A phenylalanine on one strand of the tail completion protein, from an uncultured Caudovirales phage, lay at the centre of the site studied here, ringed by side chains of a nanobody. All structures and outcomes below came from prediction, and none from experiment.

The target sequence, possibly a single domain, was: MPASSIAVDVRGVLKTQLASITANVYDVIPESPIVPFAAVLPMNPYLEIEVFTKNTVRTKVNLMIVVGVASYSNAASLDNIEQLIISILAALPAGYEIGNISNPTPQLLASGSEVLAAEIEVTTRYTQTN

The starting nanobody was: QVQLVESGGGLVQAGGSLRLSCAASGYTSSILLMGWFRQAPGKEREGVAAMQSSGSSTLYADSVKGRFTISRDKGKNTVYLQMDSLKPEDTATYYCAAVVLLPSDSLQYHWGQGTQVTVSS

Predicted complex (target, then binder):
């Protein structure tokens, strides 16, 4: 087993679950993401310590799942992003709390293509014992 | 590297007050939390109080709630422990501690060298 880390045990696990929903899962949104996509990003604040003993730390881990679909000038893109959001919410690993979900907004990519994007706030907990 | 230096310990009578300071230096931007532990002779080191670098969340041991207050000076990466209504059972070596987020996203403890607090009856 690799060493315990938030990158592996939290963000990595979440990305694996999201990969079953969409092929394009990112740690960092590239300039030209391939749609449909999900990206797992730290929120601010990223980590909030709840337990601190001499050999155990437990922290909330606050993440934002950014989702994007192709933007068409019709209702299909709204339907597409709503279906993606619903699928992601259903696939979250156990122990996740769901926060706010932003309204979808168009984003113009550097490529000249437009995506419809939304943000899903999620929180889980990570414990490290030394 | 993060280095922690405690000061402010001493001898005080029961019912008295003392203020401990812990100054952090080095890669202080990676510190998630700073706090205080204490260890009396023959006992295990136990948590006393802690304060997160982001926001103002604090943690206190039940035995010190209402008597001890942790605070910090943003400009100097210094945390303080104001200890009021001191009791003989508060006698211990007090250690500053920090939790640091490593580039690997693992959490690491850093410890100061300790400062003695002695509360006489």
């Amino acid at each position: 087993m690799p060493a315990s880390s938030i990158a592996v045990d939290v963000r990595g696990v979440l990305k694996t679950q999201l990969a079953s929903i969409t092929a394009n899962v990112y740690d960092v949104i590239p300039e030209s993401p391939i749609v449909p996509f999900a990206a797992v990003l730290p929120m601010n604040p990223y980590l909030e310590i709840e337990v601190f003993t001499k050999n155990t730390v437990r922290t909330k881990v606050n993440l934002m799942i950014v989702v994007g679909v192709a933007s068409y000038s019709n209702a299909a893109s709204l339907d597409n992003i709503e279906q993606l959001i619903i699928s992601i919410l259903a696939a979250l690993p156990a122990g996740y709390e769901i926060g706010n979900i932003s309204n979808p907004t168009p984003q113009l990519l550097a490529s000249g293509s437009e995506v419809l994007a939304a943000e899903i706030e999620v929180t889980t907990r990570y414990t490290q014992t030394n | 590297q993060v280095q922690l230096v405690e000061s402010g310990g001493g001898l005080v009578q029961a019912g008295g007050s003392l203020r401990l300071s812990c100054a952090a230096s080095g890669y202080t931007s990676s510190i998630l939390l700073m706090g205080w532990f204490r260890q009396a002779p023959g006992k295990e080191r136990e948590g006393v109080a802690a304060m997160q670098s982001s926001g103002s969340s604090t943690l206190y041991a039940d035995s010190v709630k209402g008597r001890f207050t942790i605070s910090r000076d943003k400009g100097k990466n210094t945390v303080y422990l104001q200890m009021d209504s001191l009791k003989p059972e508060d006698t211990a070596t007090y250690y500053c501690a920090a939790v640091v987020l490593l580039p690997s996203d693992s959490l690491q403890y850093h410890w100061g060298q300790g400062t003695q607090v002695t509360v006489s009856s």

Residues are numbered sequentially along each chain, with no antibody scheme, and all swaps belong to the binder. At the start, binder L33, F37, A50, A97, V99 and Y109 surrounded that phenylalanine, target F52. CDR2 lay beside target E48 and I49, while CDR3 reached the helix carrying I6, A7 and R11.

The first design was Q52N+S54G+D105E+Y109K. In CDR2, Q52 had contacted target E48 and I49, and S54 had grazed P45 and L47. In CDR3, D105 had formed a salt bridge with target R11, and Y109 had covered the stretch from F52 to V57. Predicted binding improved greatly, and this became the running best. E105 kept the salt bridge, added contact with target Y46 and hydrogen-bonded to the A7 backbone. K109 lay against target F52 and V57 and bonded to the K54 backbone, while N52 and G54 made no lasting contact. The longer acid may have suited the helix, although no swap was isolated.

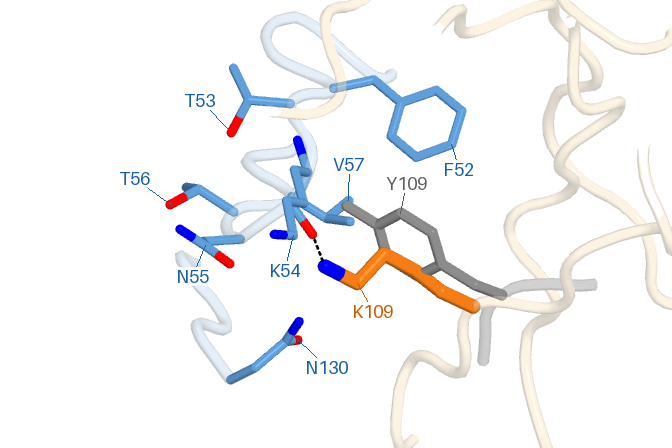
Y109K beside target F52 to V57, with the old side chain gray, the new one orange and target residues blue. Here and below, any dashes link polar atoms that lie close in one sampled model; the text goes by what most predictions agree on, which may be fewer bonds.

In L32A+L59V+S104T+L107W, L32 of CDR1 had rested on target L47 and I49, and L107 of CDR3 on I6, V57 and Y126. L59 had only brushed target E50, and S104 target S5 and A7. With these swaps in place, modelled binding was far weaker than for the running best. No reliable pose emerged, though tryptophan may have been too bulky for the leucine's niche.

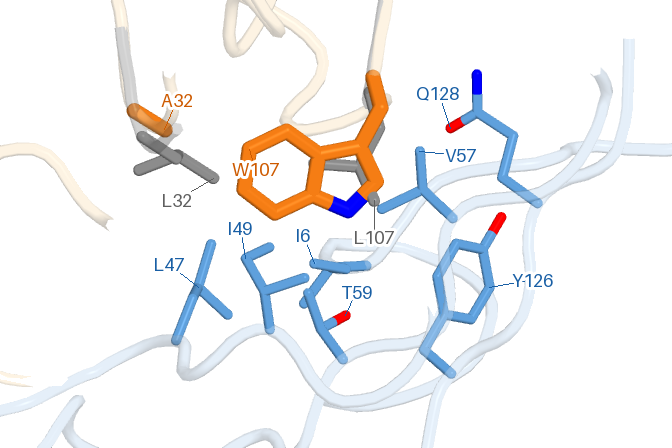
L107W and L32A with target I6, L47, I49, V57 and Y126.

L33N+L101Y+S104L+S106R replaced L33, which met target I49 and F52, L101, which met L47, the peripheral S104, and S106, which hydrogen-bonded to the target S4 backbone. The variant was predicted to be much less able to bind. It could not be placed with confidence, and a polar asparagine against hydrophobic residues was one plausible cost.

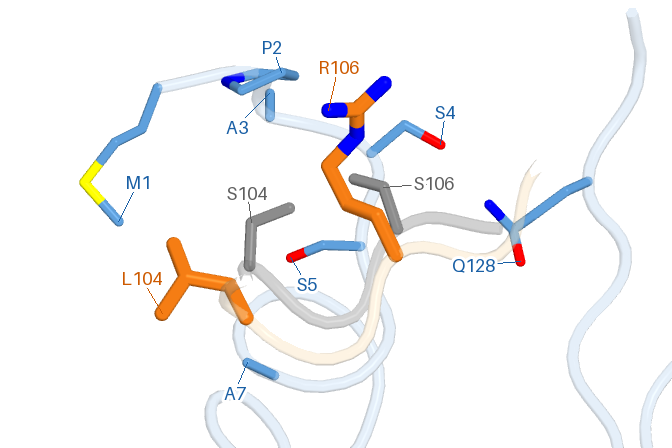
S106R and S104L beside target residues M1 to S5 and A7.

A50L+S104P+E105P+S106T altered A50, at the edge of target F52, and the CDR3 segment that held S4, I6 and R11. The swaps likely made a far looser binder. Its position was uncertain, but proline at 105 could supply neither a charge for target R11 nor a backbone NH.

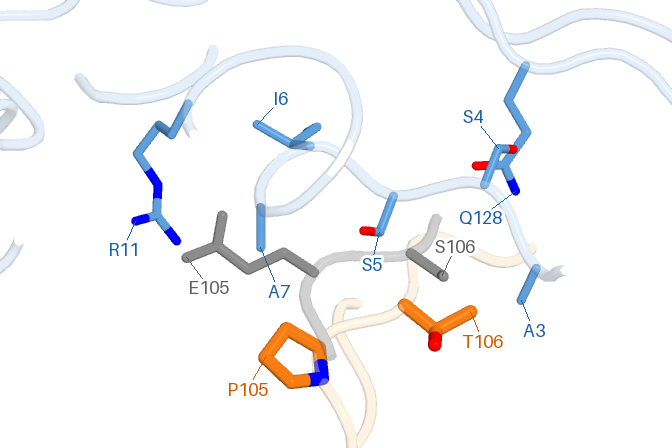
E105P and S106T near target S4, I6 and R11, with the variant laid onto the earlier pose.

L33R+L59T+S104R+L107M changed the leucines facing target I49 and F52 (L33) and I6, V57 and Y126 (L107), along with the lightly engaged L59 and S104. Expected binding dropped sharply. No dependable complex was obtained, perhaps because arginine at 33 brought charge into a hydrophobic patch.

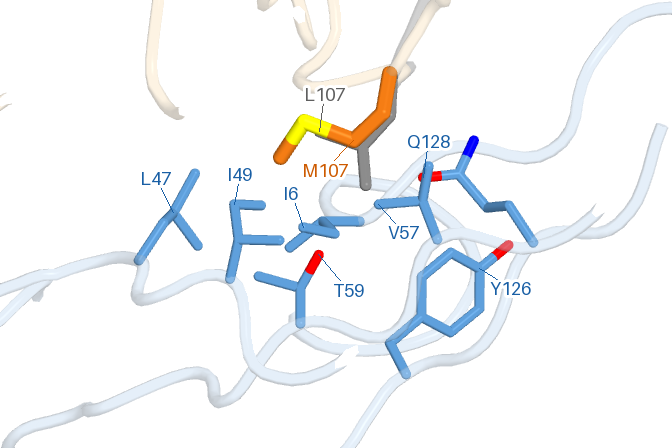
L107M among target I6, V57 and Y126.

L33Y alone enlarged the side chain lying against target I49 and F52. Predicted binding weakened relative to the running best. The tyrosine reached target E48, I49, V57 and T59, hydrogen-bonding to T59, but no longer met F52. The added contacts apparently did not make up for leucine's fit against that ring.

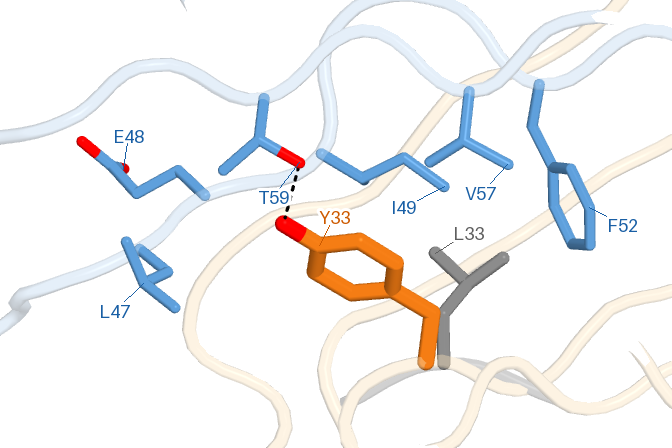
L33Y with target E48, I49, F52, V57 and T59.

G55S added a side chain at a CDR2 position that had no consistent target contact. With it in place, computed binding was stronger, and the design became the running best. The serine hydrogen-bonded to target E48, while binder N52 settled against E48 and I49 and bonded to the I49 backbone. A small donor facing the carboxylate probably steadied the loop on this strand.

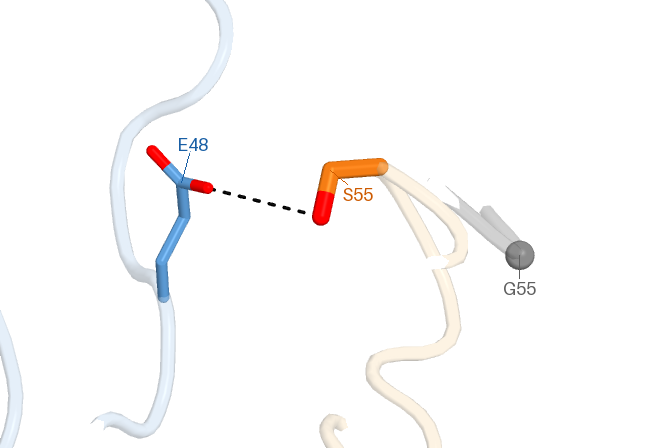
G55S and target E48, with the old binder laid onto the new pose.

N52Q+G54A+S56G+S104D lengthened N52, the partner of target E48 and I49. G54 and S56 had stood clear of the target, and S104 had skimmed S5 and A7. The variant was expected to be less able to bind. Q52 reproduced the asparagine's contacts and the other swaps made no new ones, but binder S106 lost its bond to target S4 and L107 left V57. The cost may thus have arisen in CDR3.

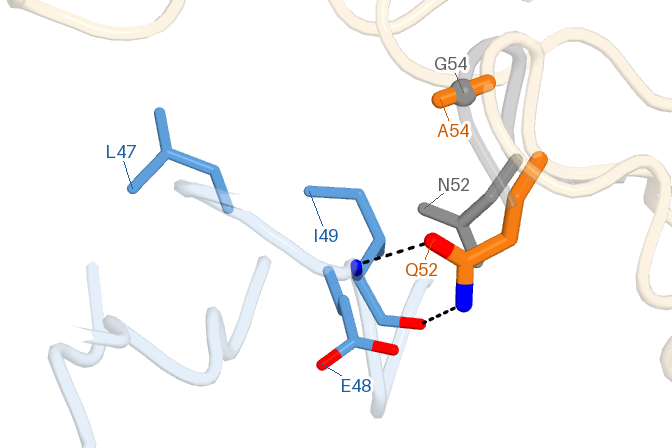
N52Q and G54A beside target L47, E48 and I49.

L101R+S104Y replaced the leucine on target L47 and the serine near S5 and A7. The pair likely made a looser binder. R101 only grazed target Y46 and L47. Y104 gained backbone bonds to target S5, I6 and A7, but binder E105 lost its Y46 hydrogen bond and L107 its V57 contact. The gains at 104 seemed to come at its neighbours' expense.

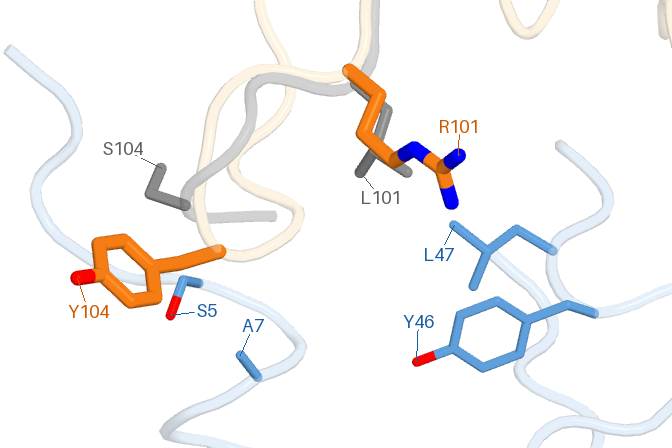
S104Y and L101R with target S5, A7, Y46 and L47.

L32W+L33Y+S104G+E105D changed the CDR1 leucines covering target L47, I49 and F52, the marginal S104, and the acid paired with R11. Modelled binding fell steeply, and no credible pose was found. L33Y had already been unfavourable alone, and an adjacent tryptophan may have added crowding.

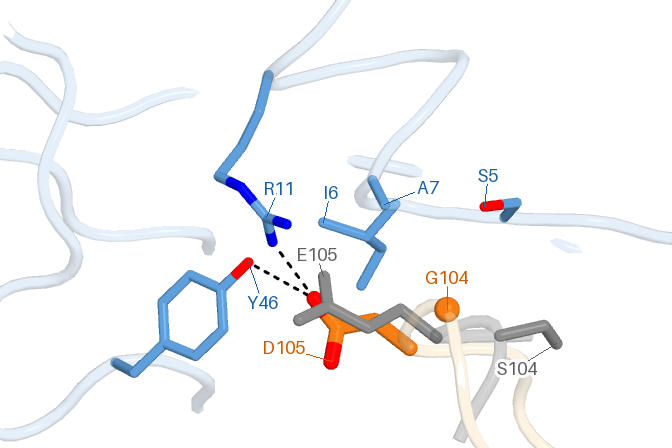
E105D and S104G with target S5, I6, A7, R11 and Y46.

In N52D+V99I+L101D+K109L, N52 had bonded to the target I49 backbone, L101 had touched L47, and V99 and K109 had shared F52 and V57. Predicted binding weakened greatly. The binder had no well-defined placement, though an aspartate near target E48 and another facing L47 were both plausible liabilities.

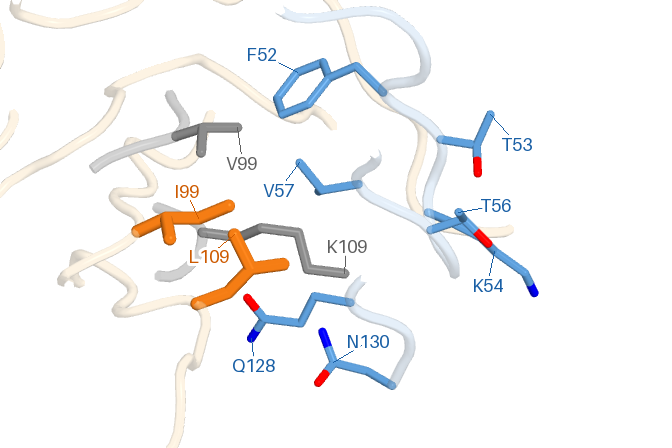
K109L and V99I with target F52, T53, K54 and V57.

L32V+N52G+S55W+L59V altered L32, on target L47 and I49, and the CDR2 residues along E48, I49 and E50. With these swaps, computed binding was far weaker than for the running best. V32 kept only target L47, G52 and W55 made no stable contact, and V59 scarcely reached the strand. Losing CDR2's hydrogen bonds was the likeliest explanation.

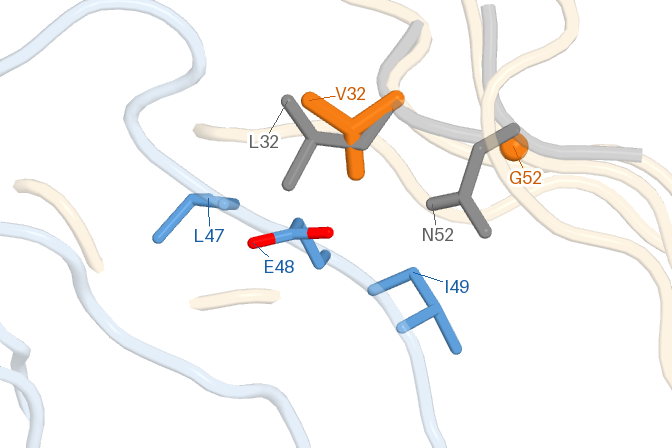
L32V and N52G beside target L47, E48 and I49.

L32G removed the side chain that lay on target L47 and I49. The variant was predicted to be about as able to bind as the running best, and was not carried forward. Glycine merely brushed target I49, while binder L101 gained contact with Y46. The leucine at 32 therefore seemed dispensable.

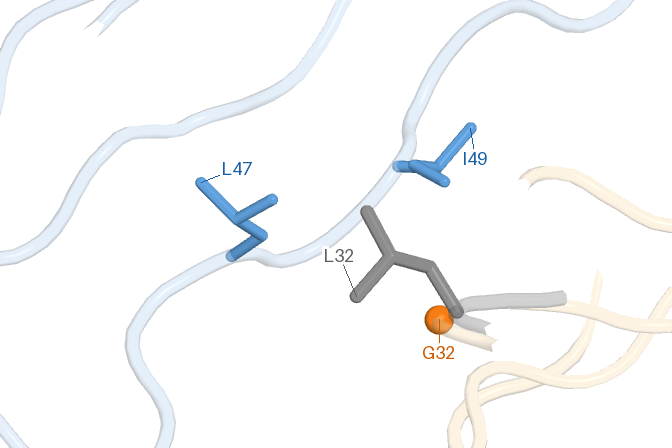
L32G with target L47 and I49.

L59S shortened a residue that leaned on target E50. It likely made the nanobody a looser binder. Serine did not reach the target, and binder N52 lost contact with E48, suggesting that the leucine's bulk helped seat CDR2.

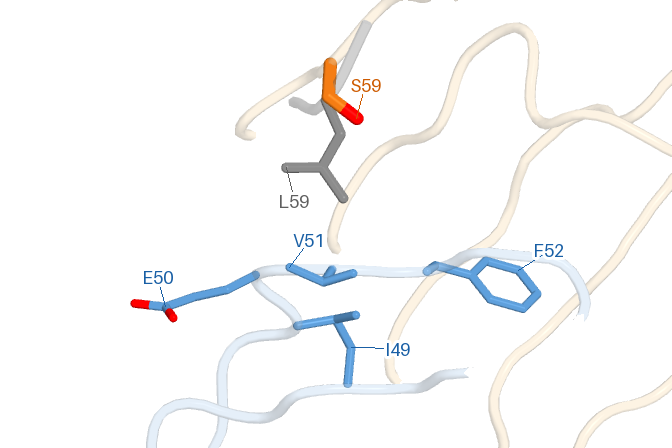
L59S beside target I49 to F52.

L107G removed a side chain that sat against target V57, at a position whose backbone bonded to Q128. Expected binding dropped sharply. Glycine hardly touched Q128 and the pose shifted, with binder L32 moving from target L47 and I49 to Y126, and N52 leaving E48. The leucine probably acted as a hydrophobic anchor that fixed the binder's orientation.

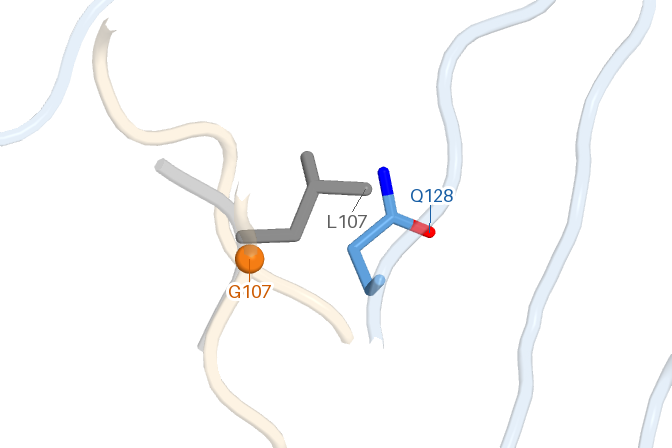
L107G and target Q128, with the old binder laid onto the new pose.

N52G+S104G+E105Q+S106D changed the partners of target I49 (N52), R11 (E105) and S4 (S106), together with the lightly engaged S104. Predicted binding weakened greatly, with no trustworthy pose. Glutamine could not preserve the salt bridge, although its share of the loss could not be separated.

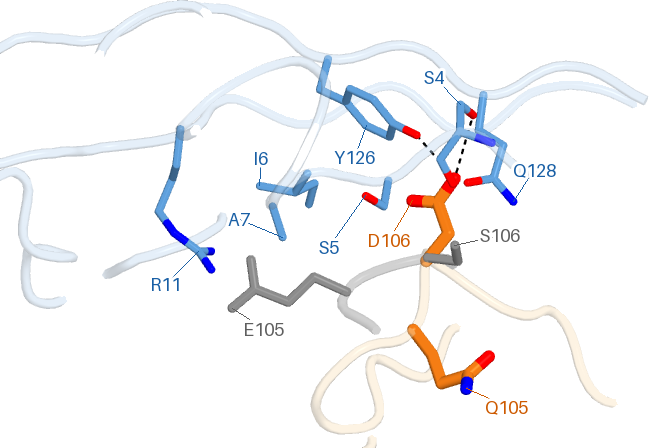
E105Q and S106D with target S4, I6, A7 and R11.

L32V+Q108G trimmed the leucine on target L47 and I49 and removed a CDR3 side chain that had no regular target contact. With the pair in place, modelled binding was stronger, and this became the running best. V32 retained target I49, binder L101 added Y46, and S55 lay against E48, while G108 remained out of contact. Glycine may have eased the loop between L107 and K109, but the contacts did not reveal which swap mattered.

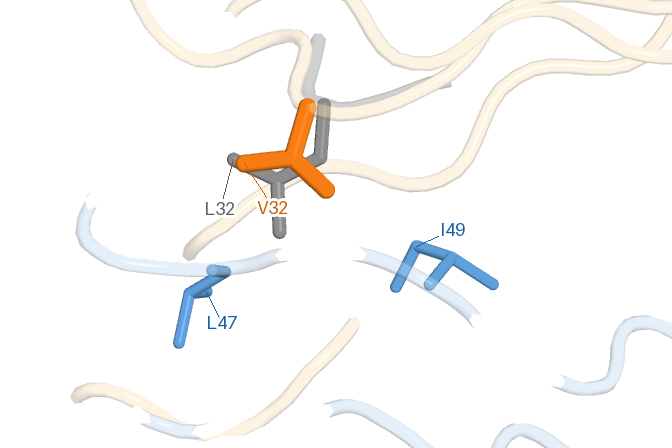
L32V with target L47 and I49.

In L33Y+N52R+S55M+L107K, L33 had met target I49 and F52, N52 and S55 had adjoined E48, and L107 had nestled among I6, V57 and Y126. The variant was predicted to be much less able to bind, and its placement was unresolved. Lysine in the hydrophobic niche may have compounded the cost of L33Y.

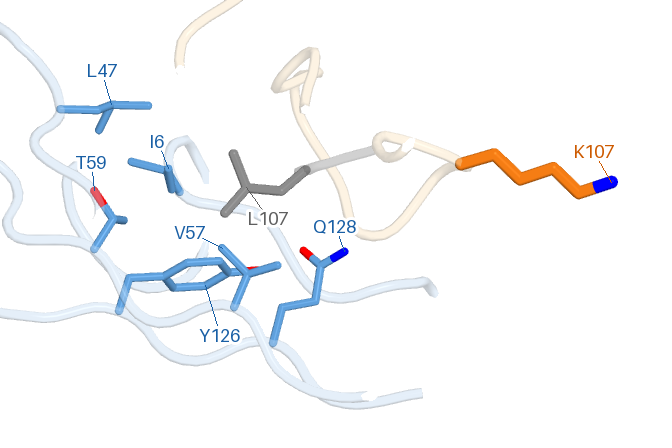
L107K among target I6, V57 and Y126, with the variant laid onto the earlier pose.

The best design overall was therefore L32V+Q52N+S54G+G55S+D105E+Q108G+Y109K, which had a confidently modelled interface and was predicted to bind far better than the start.

Its sequence was: QVQLVESGGGLVQAGGSLRLSCAASGYTSSIVLMGWFRQAPGKEREGVAAMNSGSSSTLYADSVKGRFTISRDKGKNTVYLQMDSLKPEDTATYYCAAVVLLPSESLGKHWGQGTQVTVSS

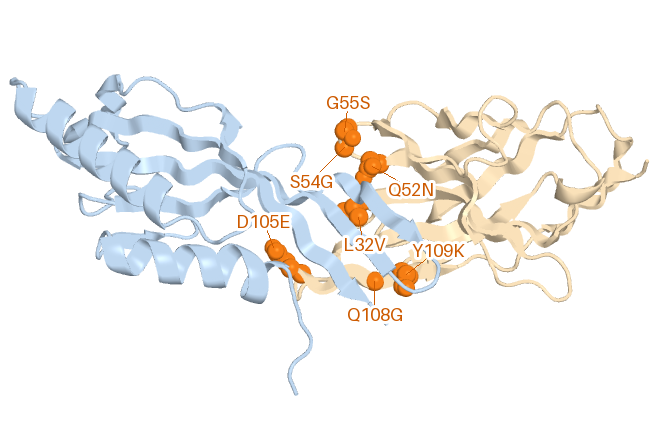
The final complex, with the target pale blue, the binder pale orange and side chains that differ from the start as orange spheres.

The predictions favoured a binder that enclosed target F52 with L33, F37, A97, V99 and K109, and placed a leucine at 107 among target I6, V57 and Y126. Along target E48 to E50, they favoured a small hydroxyl at binder position 55 and a leucine at 59, with an amide at 52 bonding to the I49 backbone. At the helix, the best design offered E105 to target R11 and S106 to the S4 backbone, with L101 covering Y46 and L47, although these positions were never changed singly. Binder position 32 tolerated small residues.

The clearest changes to avoid were tyrosine at 33, serine at 59 and glycine at 107, each unfavourable alone. Charged residues at 33, 101 or 107, and loss of the acid at 105, also accompanied weaker predicted binding, but only in combination with other swaps.